Engineer: The target is a NIPSNAP domain-containing protein from a Thorarchaeota archaeon, possibly just one domain of it: MALIMMYKTQIKPDKLEEMDELRGAFMDIYEKHDVDVIGHWRESKTPHISYYMARYDDEDDYTKTVLKLHEDHQYRELTARLNEIRTDFEATRLTPV

The starting binder is a nanobody: QVQLQESGGGLVQAGGSLRLSCAASGNIFIIDYSGWYRQAPGKERELVASIFSSGNIKYADSVKGRFTISRDNAKNTVYLQMNSLKPEDTAVYYCAALISLSGRGRFRGGEPYLYWGQGTQVTVSS

Predicted complex (target, then binder):
Amino acid sequence: MALIMMYKTQIKPDKLEEMDELRGAFMDIYEKHDVDVIGHWRESKTPHISYYMARYDDEDDYTKTVLKLHEDHQYRELTARLNEIRTDFEATRLTPV
Amino acid sequence: QVQLQESGGGLVQAGGSLRLSCAASGNIFIIDYSGWYRQAPGKERELVASIFSSGNIKYADSVKGRFTISRDNAKNTVYLQMNSLKPEDTAVYYCAALISLSGRGRFRGGEPYLYWGQGTQVTVSS
């Protein structure tokens, strides 16, 4: 069954430029690991709150991908940089209706 | 906070059996993956057996037919039944699990992390 992961990220409001840089760098890592990123969005009135979605073929595909990402040194470094500016984070699992 | 607790290790004669358990505790939303790894002195940690949330299972070639991974979802516990043990199975055995903690809403969880237990020693004597 297909799985969509929706990620909501809130950052320090004065870090929008660093977030743009990090987003670009994360996209390179996601491409390396064949992650199907559907898109990125920012809240229109609260630009320090953003979303992205990734599609997976099923839960096992998701799990294998996450395991590979956690083994990637570049991914861990980018995550550490994100954590310095991130103030909130939520992951939501969505399935087709 | 997640804690993984291994148990069931010990000293056993070659040809014997042991059953390892790994209980996960904490505010768990979902466990996407559980695995048993081992590390012998002077060697790198290696995958022994793993089970995905789907029920798909993988074994290292060196343990196929001798070891069986299973789980009890109600207890958030994964087991490793080790039969026909050999001296080369001597190692510290670690459990690992990819866990998302409970978040807001029924279909929402926190960022998944790979958690590790502290390890349990398995020693197989000739």
């Amino acid at each position: 069954m297909a799985l969509i992961m929706m990620y909501k990220t809130q950052i320090k409001p004065d870090k929008l430029e660093e977030m743009d840089e990090l987003r670009g760098a994360f996209m390179d890592i996601y491409e390396k690991h064949d992650v199907d990123v559907i898109g990125h969005w920012r809240e229109s009135k609260t630009p320090h709150i953003s979303y992205y979605m990734a599609r997976y073929d099923d839960e096992d595909d998701y799990t294998k991908t996450v395991l590979k990402l956690h083994e990637d040194h570049q991914y861990r470094e980018l995550t550490a940089r994100l954590n310095e500016i991130r103030t909130d984070f939520e992951a939501t699992r969505l399935t087709p209706v | 906070q997640v804690q993984l607790q291994e148990s069931g290790g010990g000293l056993v004669q070659a040809g014997g059996s042991l059953r390892l358990s790994c209980a996960a505790s904490g505010n768990i939303f979902i466990i996407d993956y559980s695995g048993w790894y081992r590390q012998a002195p002077g060697k790198e940690r290696e995958l022994v057996a793993s089970i995905f949330s789907s029920g798909n299972i993988k074994y290292a070639d060196s343990v196929k037919g001798r070891f069986t991974i299973s789980r009890d979802n109600a207890k958030n516990t994964v087991y490793l039944q080790m039969n026909s043990l050999k001296p080369e199975d001597t190692a510290v055995y670690y459990c690992a699990a990819l866990i998302s903690l409970s978040g807001r809403g029924r279909f929402r969880g926190g960022e998944p992390y790979l958690y590790w237990g502290q390890g349990t020693q398995v020693t197989v004597s000739s």

How does it sit?

Analyst: All structures and outcomes here are computed, with nothing measured at the bench. Numbering runs sequentially along each chain, without an antibody scheme.

The binder's Asp32 and Tyr33 in CDR1, Phe52 in CDR2, and Leu98 and Leu114 in CDR3 cover a target helix bearing Thr63, Lys64, Val66 and Leu67. Its Ser53, Ser54 and Asn56 hydrogen-bond to the target's acidic Glu59 and Asp60. CDR3 also reaches a strand, where binder Gly109 pairs backbones with target Ala91.

Engineer: What does D32Y do in CDR1?

Analyst: The predicted effect is positive. Asp32 touches target Thr63 and forms a salt bridge with target Arg93. Tyrosine keeps Thr63, hydrogen-bonds to Arg93 and adds packing on target Glu59 and Tyr62. The broader contact probably outweighs losing the salt bridge and binder Pro112's backbone hydrogen bond to target His70. This becomes the running best, the base for further replacements.

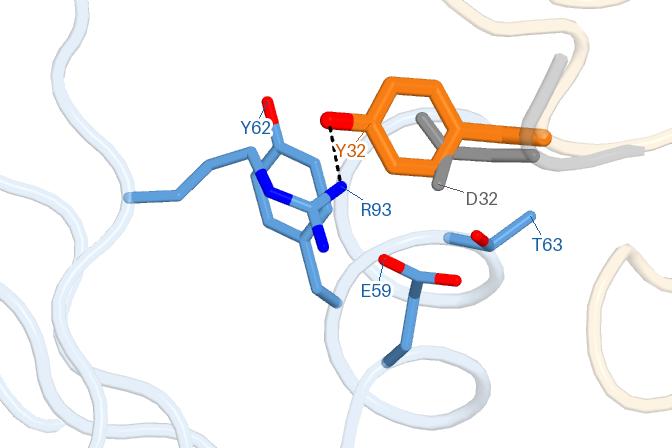
D32Y beside target Glu59, Tyr62, Thr63 and Arg93, with the old side chain gray, the new one orange and target residues blue. Here and below, any dashes link polar atoms that lie close in one sampled model; only those that persist from model to model count as bonds in the text.

Engineer: And F52Y with S54K, in CDR2?

Analyst: Together they have a negative predicted effect and are dropped. Tyr52 covers target Asp60, Thr63 and Lys64 just as phenylalanine does. Lys54 rests against target Glu59 and Asp60, giving up serine's hydrogen bond to Asp60 without forming a salt bridge. That may be the cost, though neither replacement is isolated.

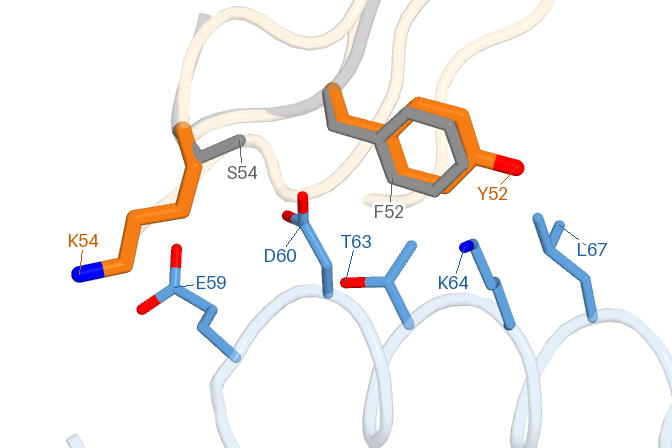
F52Y and S54K near target Glu59, Asp60, Thr63, Lys64 and Leu67.

Engineer: What about E111D in CDR3?

Analyst: The predicted effect is neutral, so Glu111 stays. The shorter aspartate still touches target Phe89 but loses the salt bridge to target Arg86, while binder Pro112 regains its bond to target His70. Either these balance, or the bridge contributes little.

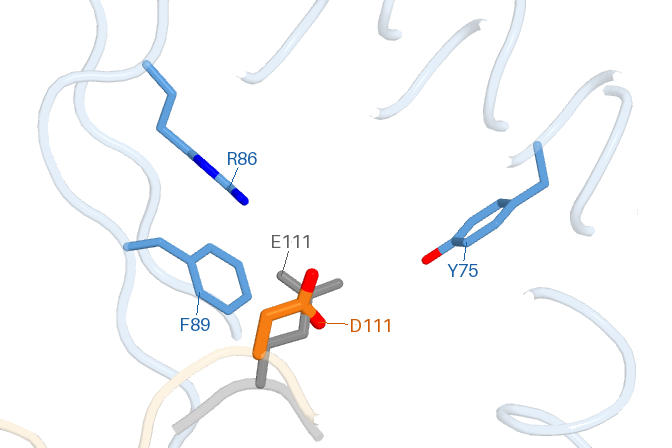
E111D with target Tyr75, Arg86 and Phe89.

Engineer: How does N56E fare in CDR2?

Analyst: It is negative in the prediction and is left behind. Asn56 hydrogen-bonds to target Asp60. Glutamate gains a salt bridge to target Lys64 but puts a like charge beside Asp60, and repulsion in place of a hydrogen bond seems to outweigh the gain.

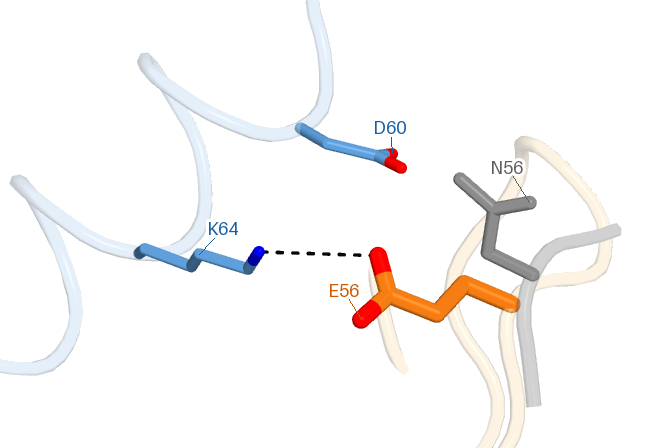
N56E with target Asp60 and Lys64.

Engineer: Suppose Y33K comes with R106I.

Analyst: The predicted effect is strongly negative, and the pair is discarded. The variant has no reliable placement on the target. Tyr33 packs against target Thr63 and Leu67, whereas Arg106 in CDR3 has no stable contact. Swapping the ring for a charge is thus the likelier cause, though unproven.

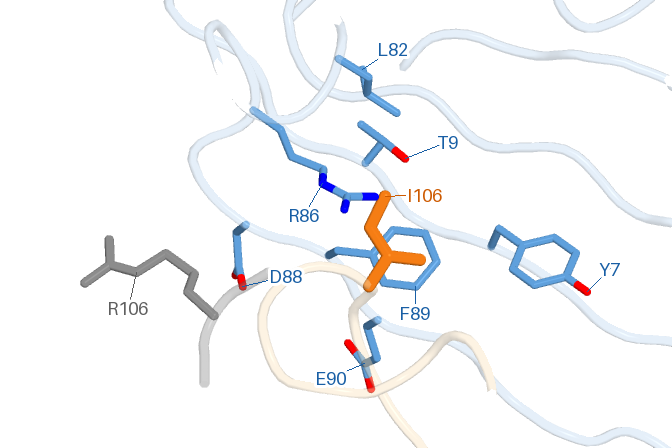
R106I, overlaid on the earlier pose, near target Arg86, Asp88, Phe89 and Glu90.

Engineer: What does F52H do alone?

Analyst: It has a large negative predicted effect, leaving the binding position uncertain. Histidine is smaller and more polar, and presumably cannot reproduce phenylalanine's nonpolar cover over target Asp60, Thr63 and Lys64. Phe52 stays.

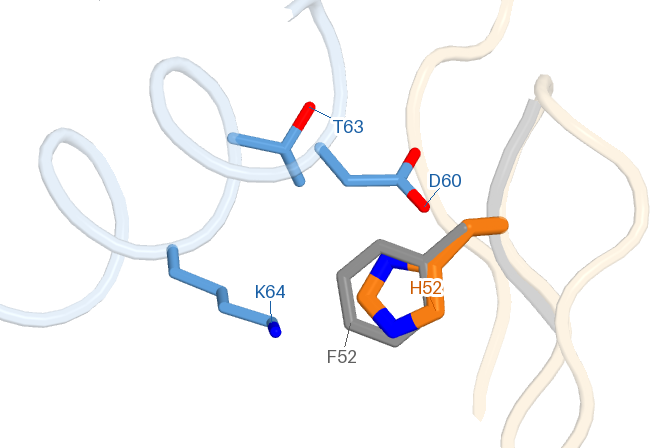
F52H, overlaid on the earlier pose, with target Asp60, Thr63 and Lys64.

Engineer: And S54Y by itself?

Analyst: Strongly negative, by prediction, with no dependable pose. Ser54 offers target Asp60 a hydroxyl close to the backbone. Tyrosine holds its hydroxyl much farther out and may crowd the site. Like the lysine variant, this suggests that a short donor suits the position, and serine remains.

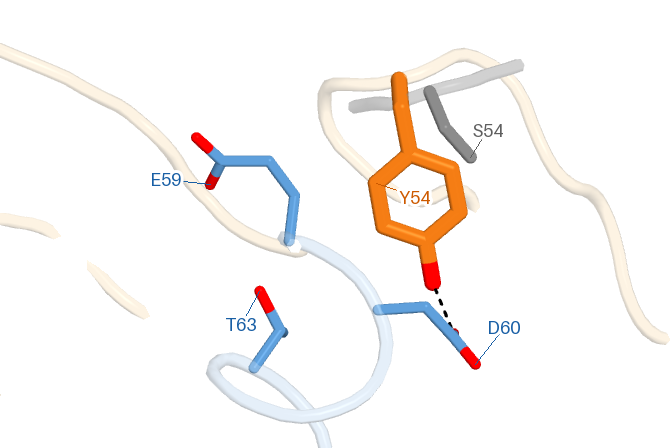
S54Y with target Glu59, Asp60 and Thr63.

Engineer: What comes of N56I, L98P and L114I together?

Analyst: A heavily negative predicted effect, so none is kept. The complex cannot be placed with confidence. Isoleucine cannot make Asn56's hydrogen bond to target Asp60. Proline could distort the base of CDR3, where Leu98 meets target Thr63 and Val66, and Ile114 reshapes the side chain touching target Leu67. Their shares cannot be separated.

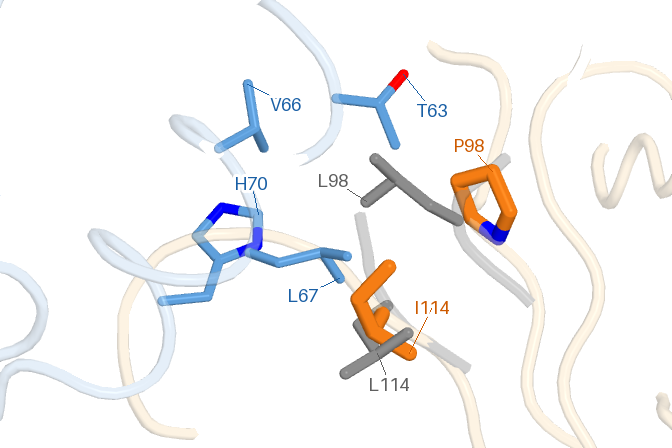
L98P and L114I, overlaid on the earlier pose, with target Thr63, Val66, Leu67 and His70.

Engineer: How about L98N, G109Y and L114S, all in CDR3?

Analyst: The predicted effect is again strongly negative, with no settled pose, and the set is dropped. Both leucines turn polar where they face the target's nonpolar Val66 and Leu67. Tyrosine also adds bulk where Gly109 pairs with target Ala91. Any of these could be responsible.

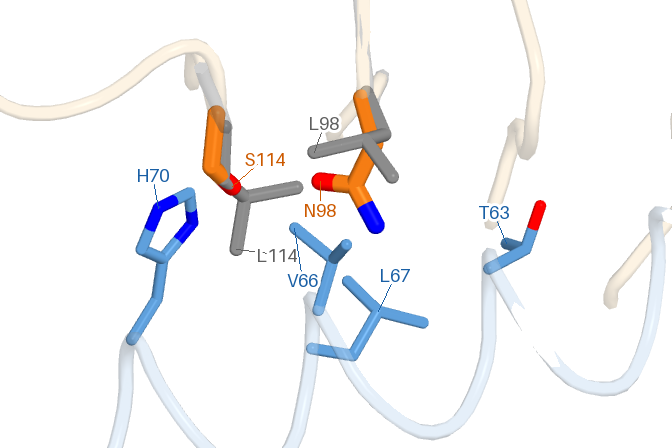
L98N and L114S, overlaid on the earlier pose, with target Thr63, Val66, Leu67 and His70.

Engineer: What happens with N56S and E111Y?

Analyst: The predicted effect is positive, and both enter the running best. Ser56 only grazes target Asp60, losing asparagine's hydrogen bond. Tyr111 gives up the salt bridge to target Arg86 but packs on target Tyr7 and Phe89 and hydrogen-bonds to target Tyr75. A ring among aromatic neighbours plausibly explains the gain, although the replacements come together.

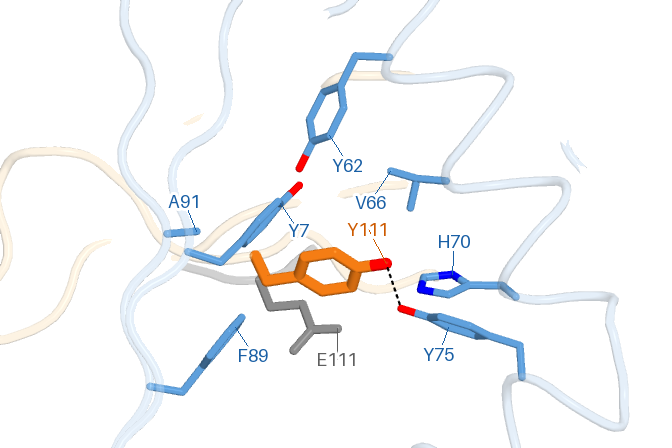
E111Y among target residues including Tyr7, Tyr75 and Phe89.

Engineer: And R106N?

Analyst: Its predicted effect is negligible, and Arg106 stays. Arginine only brushes target Asp88 and Phe89, and asparagine makes no lasting contact, so there seems little to lose in this pose.

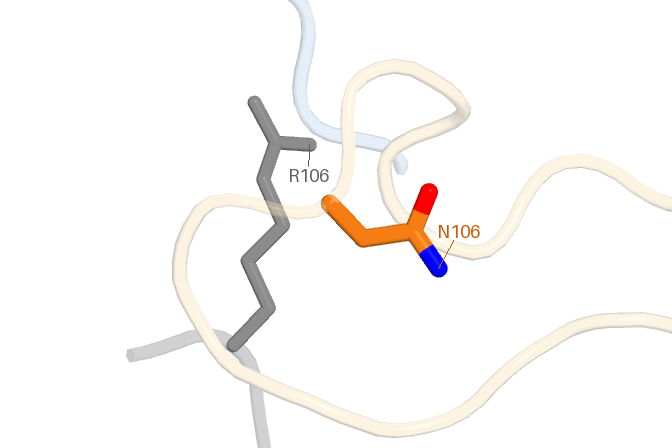
R106N, with the old binder overlaid on the new pose and no target residue close enough to draw.

Engineer: What about Y33N with R106S?

Analyst: The prediction is sharply negative, without a trustworthy pose, so neither stays. Asparagine removes the ring lying on target Thr63 and Leu67, while serine removes only a glancing contact. Since position 106 tolerates asparagine, suspicion again falls on losing Tyr33, though that loss is not isolated.

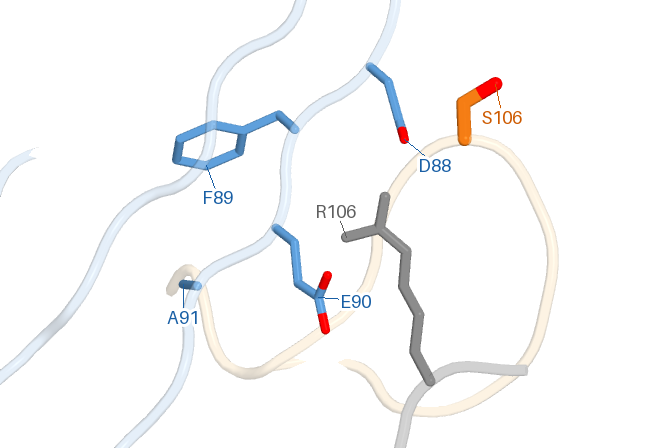
R106S, overlaid on the earlier pose, with target Asp88, Phe89, Glu90 and Ala91.

Engineer: How do I30Y, S53G and Y113G fare, one in each CDR?

Analyst: Their predicted effect is positive, making this the running best. Ile30 touches target Arg93, whereas Tyr30 packs against target Glu59 and hydrogen-bonds to it. Gly53 gives up serine's bond to Glu59, so tyrosine may be taking over that role. Position 113 skims target His70 before and after.

Elsewhere, binder Ser56 now bonds to target Asp60, binder Arg104 forms a salt bridge to target Glu90, and binder Phe107's backbone bonds to target Arg86. Binder Pro112 and Leu114 lose their packing on target Val66 and Leu67, respectively. With so much shifting, the credit belongs to the set.

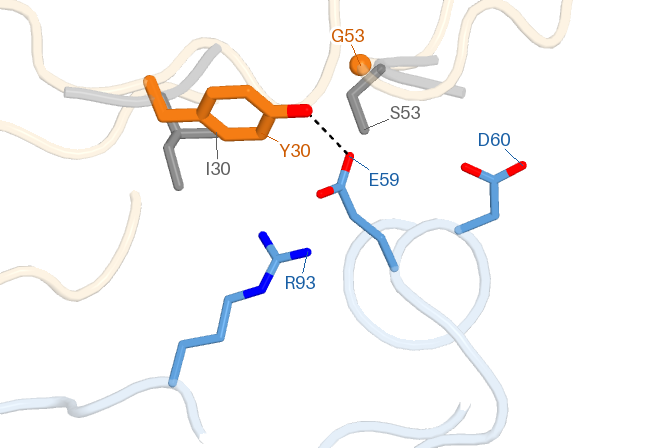
I30Y and S53G with target Glu59, Asp60 and Arg93.

Engineer: What does Y30F with F52W give?

Analyst: A large negative predicted effect, and both are dropped. Lacking the hydroxyl, Phe30 loses the hydrogen bond to target Glu59 and hardly reaches it. Trp52 keeps phenylalanine's partners, yet binder Tyr32, Arg104 and Arg106 lose contacts with target Glu59, Glu90 and Arg86, respectively. The missing hydroxyl or the bulkier ring could be shifting the binder.

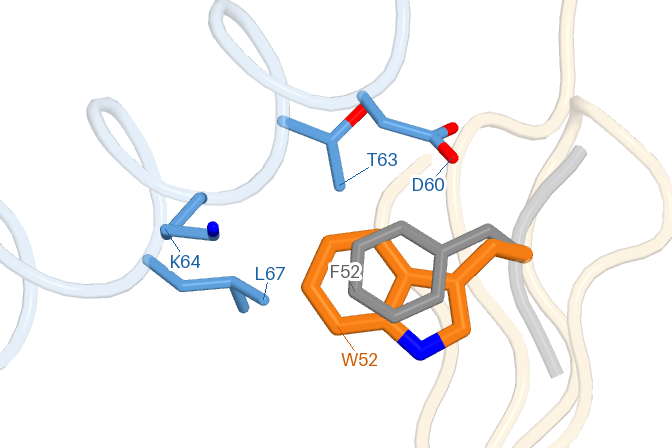
F52W with target Asp60, Thr63, Lys64 and Leu67.

Engineer: And Y32H with G53S?

Analyst: The predicted effect is strongly negative, so the running best stands. His32 hydrogen-bonds to target Glu59 but loses tyrosine's packing there and on target Tyr62. Ser53, like glycine, scarcely touches Glu59. Binder Tyr30 loses its hold on Glu59, and binder Arg104 its salt bridge. The new bond apparently cannot replace what the two tyrosines supply.

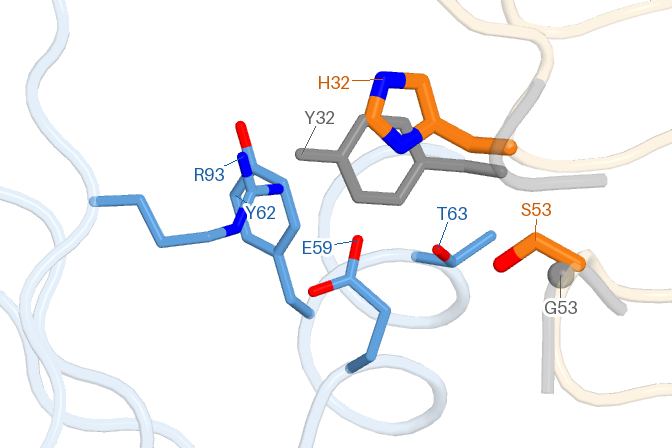
Y32H and G53S with target Glu59, Tyr62, Thr63 and Arg93.

Engineer: What about G105A and P112L in CDR3?

Analyst: These are heavily negative in the prediction and are not kept. Ala105 loses glycine's faint contact with target Asp88 and Phe89. Leu112 keeps target Tyr62 and adds Val66, but loses proline's backbone bond to target His70. Binder Arg104's salt bridge and the backbone bonds of binder Arg106 and Phe107 to target Arg86 also go. Glycine and proline both shape backbones, so the loop may be rearranging.

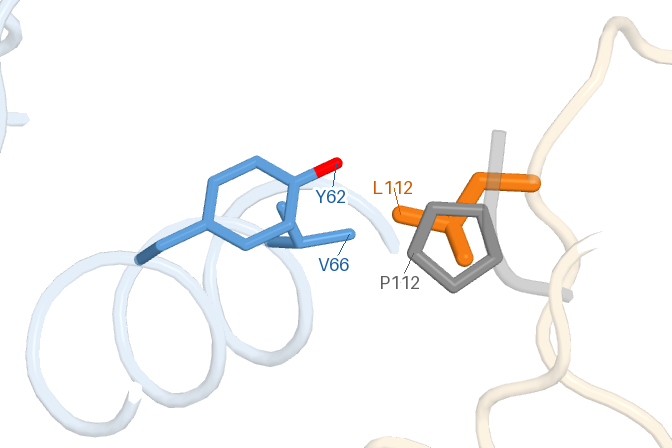
P112L with target Tyr62 and Val66.

Engineer: How does the combination of Y30I, R104P and Y111E do?

Analyst: Its predicted effect is strongly negative, and it is discarded. Ile30 returns from target Glu59 to Arg93, and Pro104 loses arginine's salt bridge to target Glu90. Glu111 keeps target Phe89 but loses Tyr7, Val66 and Tyr75. The backbone bonds to target Arg86 vanish too. Binder Arg108 gains a salt bridge to target Asp88, seemingly too little compensation.

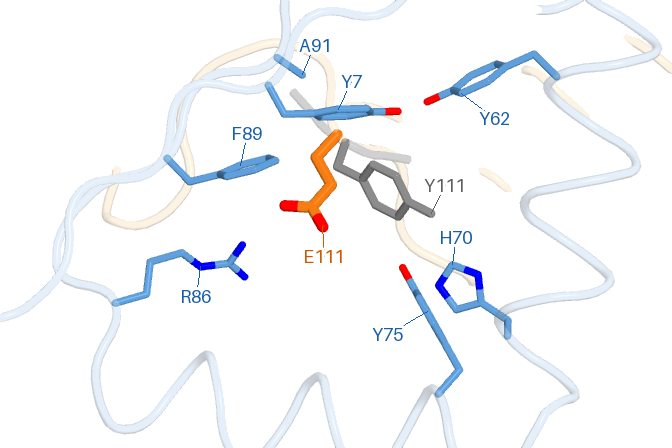
Y111E among target residues including Tyr7, Tyr75, Arg86 and Phe89.

Engineer: And F52R?

Analyst: The predicted effect is large and negative, so Phe52 stays. Although target Asp60 is nearby, arginine hardly touches it or Lys64 and loses Thr63. Binder Ser56 also loses its bond to Asp60. As with histidine, a polar side chain seems a poor substitute for a flat, nonpolar ring.

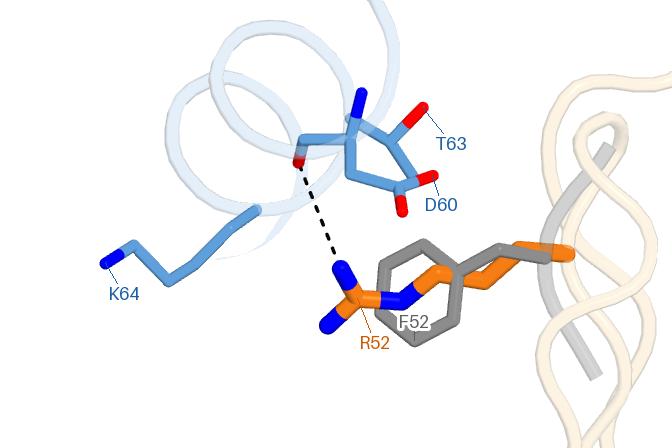
F52R with target Asp60, Thr63 and Lys64.

Engineer: Which design is best overall?

Analyst: The one carrying I30Y, D32Y, S53G, N56S, E111Y and Y113G. It is predicted to be far better than the start, with a confidently modelled interface.

Its sequence is: QVQLQESGGGLVQAGGSLRLSCAASGNIFYIYYSGWYRQAPGKERELVASIFGSGSIKYADSVKGRFTISRDNAKNTVYLQMNSLKPEDTAVYYCAALISLSGRGRFRGGYPGLYWGQGTQVTVSS

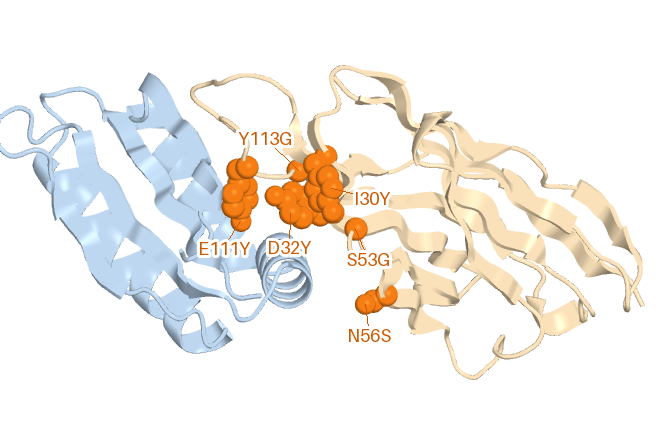
The final complex, with the target pale blue, the binder pale orange and side chains that differ from the start as orange spheres.

Engineer: So what does this target want from a binder?

Analyst: The predictions favor aromatic and nonpolar cover along its helix: binder Tyr30 and Tyr32 at target Glu59, and binder Tyr33, Phe52 and Leu98 around target Thr63. Target Asp60 suits short, neutral hydrogen-bond donors, here binder Ser54 and Ser56.

In CDR3, they favor Tyr111 among target Tyr7, Tyr75 and Phe89, Arg104 opposite target Glu90, and a loop shape preserving the backbone bonds of Arg106, Phe107, Gly109 and Pro112. The evidence is most direct for binder positions 32, 52 and 54, while much of the rest comes from combined replacements.

The predictions argue against an acid beside target Asp60, bulk at binder position 54, polar substitutes for Phe52 and probably for Tyr33 and the CDR3 leucines, and trading packing or hydrogen bonds merely for a possible charge pair.